An exposed tryptophan, just ahead of the catalytic cysteine pair, is the landmark of this site on an arthropod thioredoxin. The binder is a helical minibinder of 84 residues. Every structure and binding outcome described here is computed rather than measured.

Target sequence: MTHHVKDNDDLEAKLTEAGTNLVVIDFYATWCGPCKMIAPKLEELAQAHPEIVFLKVDVDECEDVAAAYEISVMPTFVFIKEKKKLTSFSGSNFDKLKEVVLTHK

Starting binder: MSRREHRRLYRRYRREILRRVREKGVENPEQLELIEELLRLMGRLPSKQERIYRDFQEILEMGEEDAIKNLKYAIRVRGRILAR

A model of the two together, with the target as the first chain:
């Protein structure tokens, strides 16, 4: 189950609620073809890992969040635990997304 | 890093990016114009040269329409840095 982040306060609340669980943030845009293509696979991955917090941030709706994370290419996936960024990568490589999730869960 | 080192690195990155643009067969005039614009921003943002080079690496793997849209976004974000 993925959560659509509304603003910085919503993001901060979700990061706090995650506790020690892995958080995966999908930075996307509605005009981004690769983002659209990976979205169903991301939902499938989220359903397979209910302990992981999957968040989606629309860079056009949340420009301040996107700027804070220095997002410049979509999609970009950011991986966080206990409010610390573990790693990030850009592009729609689902195999890599799965690998990073399994490494840090 | 000195100004001279930044200029040398910029010239290397620009050469490598343009070589890859030719290898990929990029011919769309709008895409080419956007590539040049982002390259110009890379030259004006020495602290972001490596980051912008990585942006190009991702974008040049995309299809034409997606590449154009991502170039426009990268230019907007990087241009905002110069405007503030």
């Amino acid at each position: 189950m993925t959560h659509h982040v509304k603003d910085n306060d919503d993001l901060e609340a979700k990061l706090t609620e995650a506790g020690t669980n892995l958080v995966v943030i999908d930075f996307y845009a509605t005009w981004c073809g690769p983002c659209k293509m990976i979205a169903p696979k991301l939902e499938e991955l989220a359903q397979a890992h209910p302990e992981i917090v999957f968040l989606k941030v629309d860079v056009d709706e949340c420009e301040d969040v996107a700027a804070a994370y220095e997002i410049s290419v979509m999609p970009t996936f950011v991986f966080i635990k206990e409010k610390k960024k573990l790693t990030s990568f850009s592009g729609s490589n689902f195999d890599k997304l799965k690998e990073v999730v399994l490494t840090h869960k | 890093m000195s100004r001279r080192e930044h200029r040398r690195l910029y010239r290397r990155y620009r050469r490598e990016i343009l070589r890859r643009v030719r290898e990929k067969g990029v011919e769309n005039p709008e895409q080419l114009e956007l590539i040049e614009e982002l390259l110009r921003l890379m030259g004006r943002l020495p602290s972001k040269q490596e980051r912008i080079y990585r942006d190009f690496q991702e974008i040049l793997e995309m299809g034409e329409e997606d590449a154009i849209k991502n170039l426009k976004y990268a230019i907007r974000v990087r241009g905002r840095i110069l405007a503030r």

Binder helix 3 runs past target E70, S72, V73 and S90. Helix 4 lies against target W31, G33 and P34 and also reaches V59, D60, S72 and M74. Mutations are always in the binder, and each mutant is compared with the baseline, the best design so far.

If we introduce R51->Q, should we expect the binder to improve? Yes, an improvement is expected. In helix 3, R51 forms a salt bridge with target E70, whereas the glutamine makes no lasting contact, so the contacts do not explain the gain. Binder K48 already pairs with E70, which may make a second positive charge dispensable. Q51 joins the baseline.

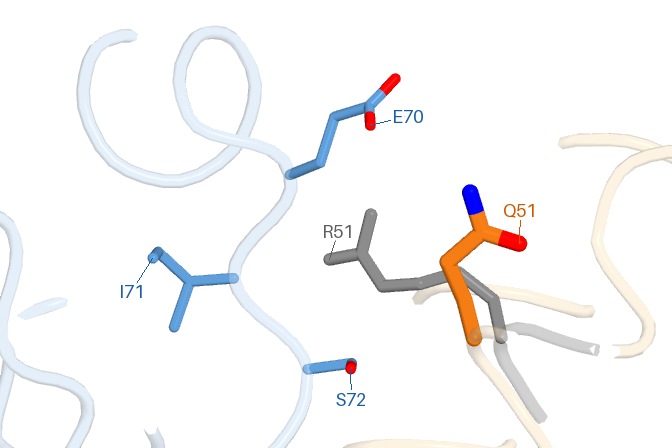
R51->Q beside target E70, I71 and S72, with the old side chain in gray, the new one in orange and target residues in blue. Dashes in these pictures mark polar contacts in a single prediction; the text counts only contacts that most of the models share.

With I59->M and D66->L, would the binder hold the target more firmly? No, it is predicted to hold less firmly. In helix 3, I59 rests against target V73, which methionine only grazes. In helix 4, leucine meets target W31, C32 and P34 but gives up the aspartate's hydrogen bond to the G33 backbone. Either loss could be responsible, and new contacts from binder N70 and R76 do not appear to compensate. The baseline stands.

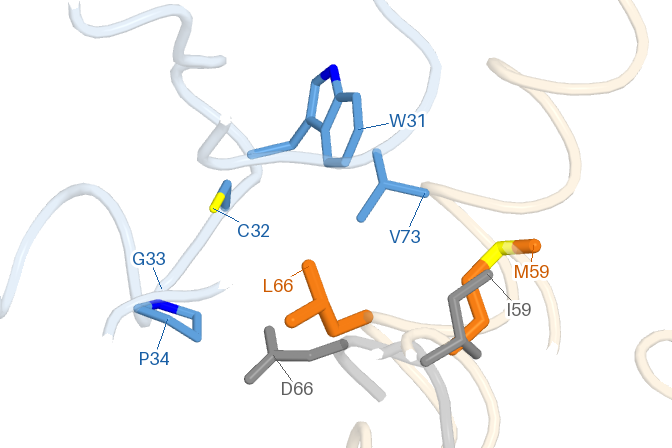
D66->L and I59->M with target W31, C32, G33, P34 and V73.

At a best estimate, does pairing K48->I with R78->A strengthen, weaken or preserve binding? It weakens binding greatly, by this prediction. Helix 3 loses the salt bridge from K48 to target E70, and helix 4 loses the hydrogen bond from R78 to target S72. Neither replacement keeps a stable contact. With R51 already gone, leaving E70 without a charged partner may be costly, but the two effects cannot be separated. Both mutations are dropped.

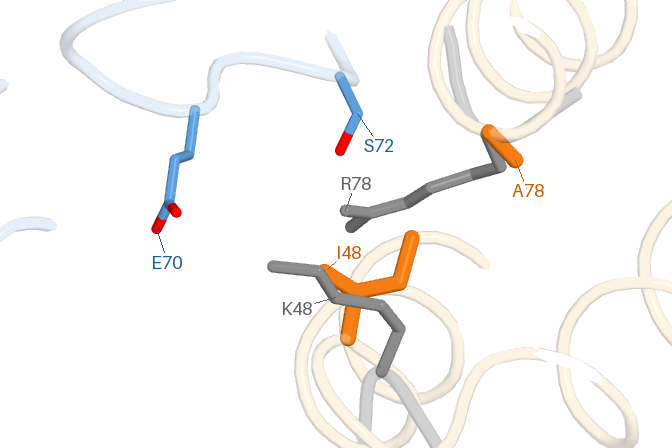
K48->I and R78->A with target E70 and S72.

Should we expect D66->A to improve the binder? No, expect a decline. Alanine still touches target P34, but its methyl group cannot hydrogen-bond to the G33 backbone. Because this mutation comes alone, it suggests that the polar contact is useful in its own right. D66 stays.

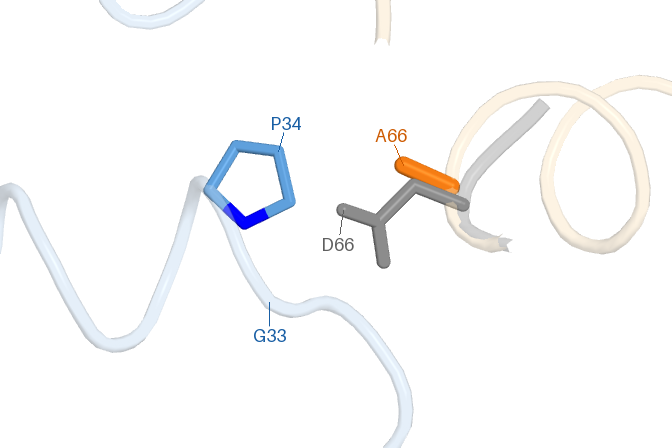
D66->A beside target G33 and P34.

Would E58->V give the binder a firmer hold? Yes, a much firmer one is predicted. The helix 3 glutamate lies against target S90, while valine reaches both S90 and V73. Binder M62 also gains contact with target P34, and binder N70 replaces D55 in packing against V73. A compact nonpolar side chain probably suits the surface around V73 better than a carboxylate, which is costly to shield from water. V58 is carried forward.

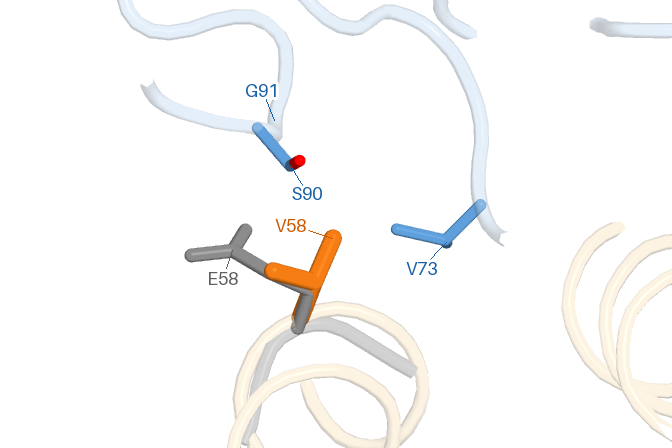
E58->V beside target V73, S90 and G91.

Is R54->E likely to strengthen, weaken or preserve binding? It preserves binding, by the computed estimate. Neither side chain at this helix 3 position engages the target consistently, which may be why even a charge reversal matters so little. The baseline keeps R54.

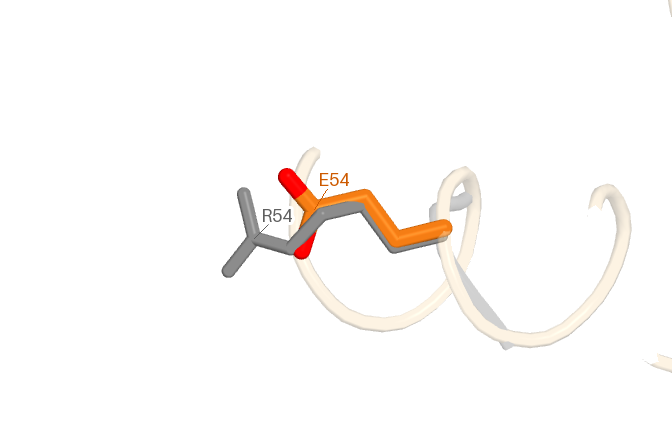
R54->E, with no target residue near enough to be drawn.

If we make R76->K, should the binder improve? No, expect no meaningful change. The helix 4 arginine forms a salt bridge with target D60, whereas the shorter lysine hardly reaches it. Perhaps a nearby positive charge is enough, or the bridge contributes little. R76 is retained.

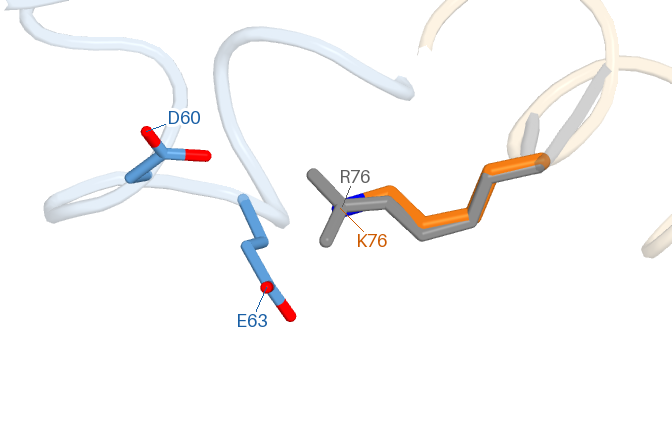
R76->K near target D60 and E63.

Would a binder carrying K69->Y grip more firmly? No, less firmly in the model. Both side chains lean on target W31 from helix 4, and in the mutant binder N70 touches the tryptophan too. Adding an aromatic ring beside another can look attractive, yet the design declines, for no reason the contacts reveal. K69 stays.

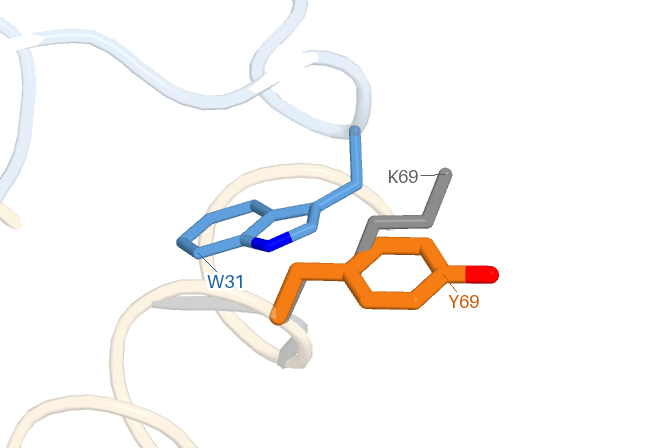
K69->Y beside target W31.

What is the best estimate for K69->V with N70->Y: stronger, weaker or unchanged binding? Far weaker binding is predicted. In the baseline, K69 touches target W31, while its helix 4 neighbor N70 sits against target V73 and hydrogen-bonds to the M74 backbone. The mutant cannot be placed reliably on the target, so its contacts are unknown. Tyrosine may be too bulky for the asparagine's place, though the valine could also contribute. Neither is kept.

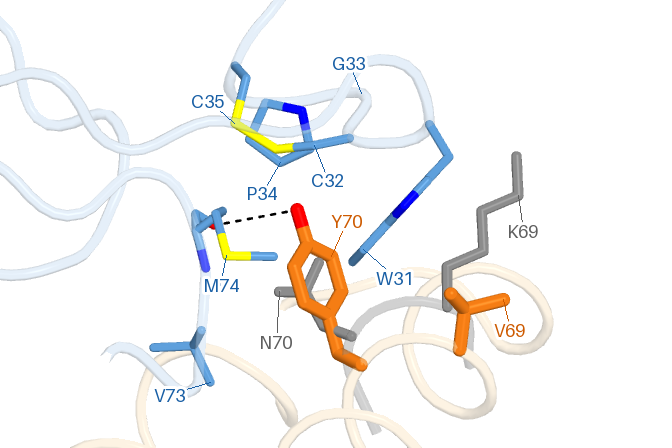
N70->Y and K69->V with target W31 through C35, V73 and M74.

If we introduce N70->R alone, should we expect an improvement? No, expect a steep decline. Again no trustworthy bound arrangement emerges. Asparagine's short amide fits beside target V73 while bonding to the M74 backbone, and a long, charged arginine probably cannot reproduce that geometry. N70 remains in the baseline.

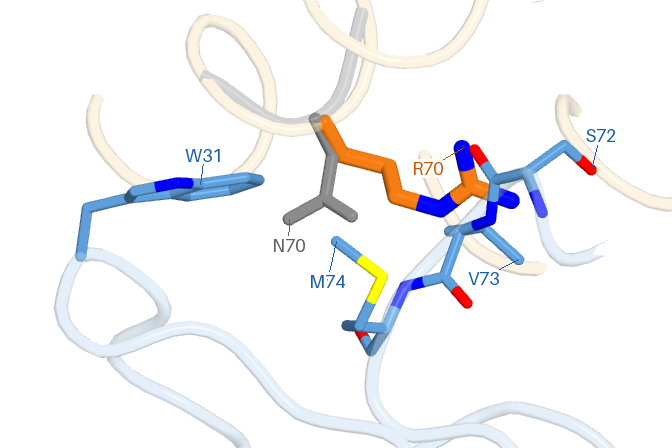
N70->R, overlaid on the earlier design's pose, with target W31, S72, V73 and M74.

With D66->Y, would the binder hold on more tightly? No, a looser hold is predicted. Tyrosine spreads over target C32, G33 and P34, but the hydrogen bond to G33 disappears. Binder M62 also leaves P34, while D55 and N70 pick up contacts elsewhere. Like the leucine and alanine mutants, this one suggests that packing does not substitute for the aspartate's backbone bond. The baseline is unchanged.

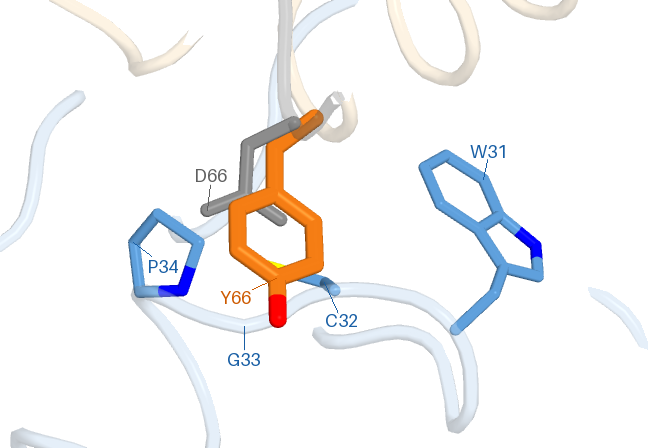
D66->Y beside target W31, C32, G33 and P34.

Does A74->S strengthen, weaken or preserve binding, as best we can estimate? It is predicted to preserve it. Alanine and serine both just brush target S72 from helix 4. Binder Q51 gains a hydrogen bond to the target E70 backbone and binder D55 meets target V73, but these bring no clear benefit. A74 stays.

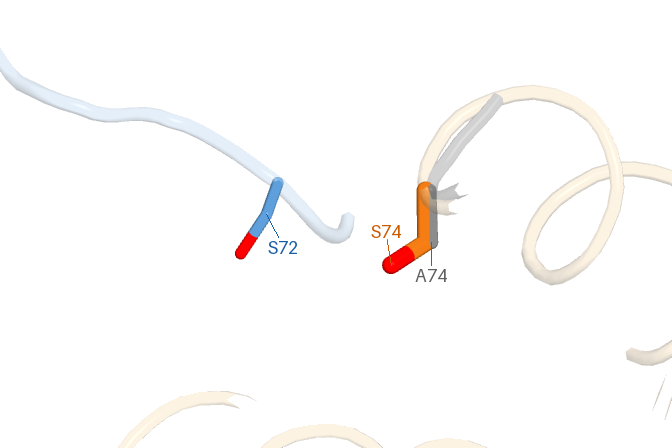
A74->S beside target S72.

Should introducing D55->L make the binder better? No, a decline is expected. The helix 3 aspartate hydrogen-bonds to target S72. Leucine trades that bond for packing against S72 and V73, and binder M62 loses touch with target P34. The serine seems to prefer a polar partner, even though a nonpolar residue helps one helical turn away at binder position 58. D55 is kept.

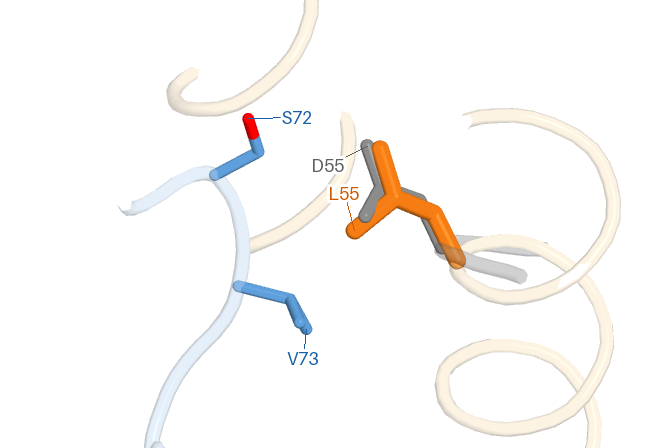
D55->L beside target S72 and V73.

Would D55->I together with Y73->T make the hold firmer? No, it is predicted to be much less firm. Isoleucine lies against target S72 and V73 without the hydrogen bond. In helix 4, Y73 spans target W31, V59, S72 and M74, and threonine reaches only the latter two. Other helix 4 contacts appear, but binder R76 loses its bridge to target D60, and binder M62 parts from P34. Losing the ring plausibly adds to the cost at position 55, although neither mutation is tested alone. Both are discarded.

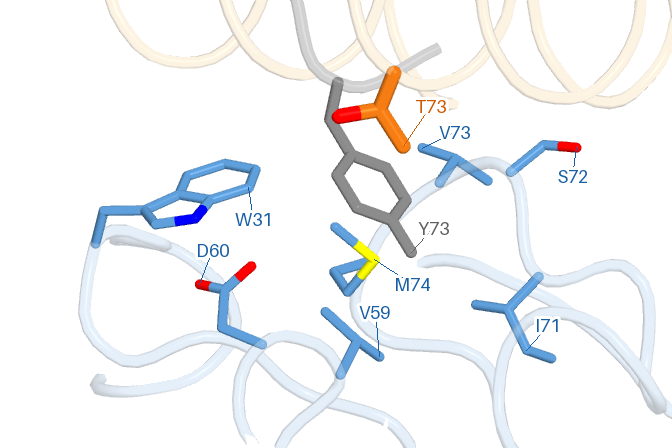
Y73->T among target W31, V59, D60, S72 and M74.

What should we estimate for D55->F with N70->L: a gain, a loss or no change in binding? A large loss is predicted. Phenylalanine covers target S72 and V73, and leucine meets target W31, V73 and M74. However, the hydrogen bonds to S72 and the M74 backbone both vanish, and binder I59 no longer rests on V73. Covering polar groups without giving them partners is a likely cost, though each mutation's share is unclear. The baseline stands.

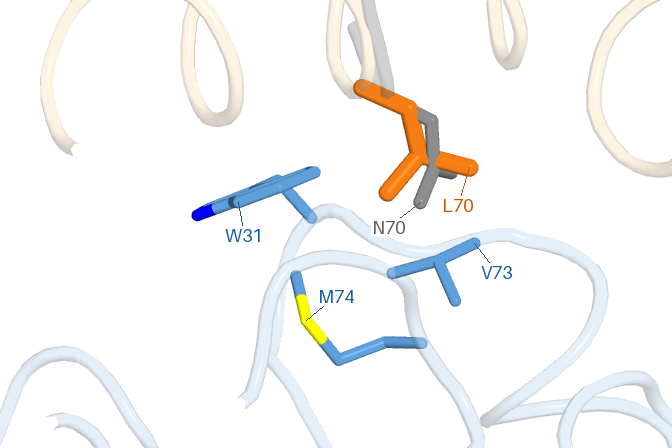
N70->L beside target W31, V73 and M74.

If we introduce E61->G and R78->M, should we expect the binder to improve? Yes, an improvement is expected. Position 61, at the end of helix 3, has no persistent target contact before or after. Methionine gives up the arginine's hydrogen bond to target S72 and only skims that residue. Meanwhile, binder Q51 forms hydrogen bonds to S72 and the target E70 backbone, and binder D55 settles against S72. Helix 3 may be seating itself better, but neither mutation can take the credit alone. Both are carried forward.

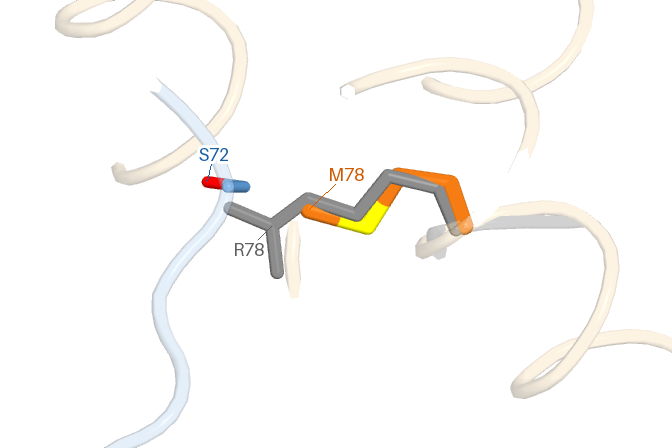
R78->M beside target S72.

The best design overall combines R51->Q, E58->V, E61->G and R78->M. It is predicted to bind far better than the starting binder, and its interface is modelled with confidence.

Final binder: MSRREHRRLYRRYRREILRRVREKGVENPEQLELIEELLRLMGRLPSKQEQIYRDFQVILGMGEEDAIKNLKYAIRVMGRILAR

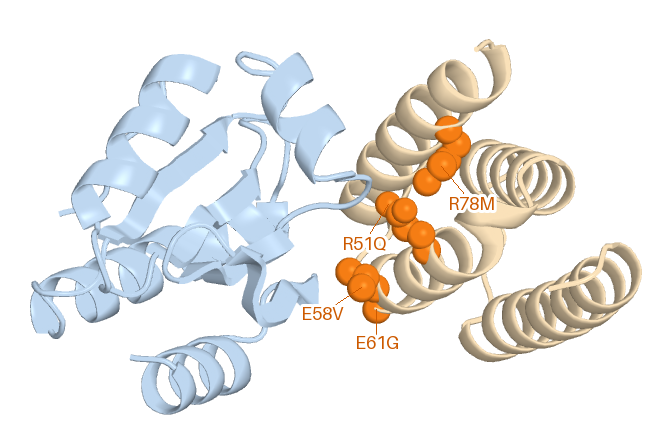
The whole final complex, with the target in pale blue, the binder in pale orange and side chains that differ from the start as orange spheres.

For this target, the predictions favor short polar side chains set among nonpolar contacts. Binder D66 bonds to the target G33 backbone, binder N70 to the M74 backbone and binder D55 to S72, and every mutant that replaces one of them fares worse. Around them, the models favor a compact hydrophobic residue at binder position 58, which joins I59 against target V73. They also support keeping K69 against target W31 and, on evidence from a paired mutation, the broad ring of Y73 across W31, V59 and M74.

The best design keeps positive charges at binder positions 48 and 76, facing target E70 and D60, with lysine doing about as well as arginine at 76. Neutral glutamine is preferred to arginine at 51. The predictions argue against large residues at binder position 70, tyrosine at 69, removing the K48 and R78 contacts together, and trading the hydrogen bonds at 55, 66 or 70 for extra hydrophobic surface.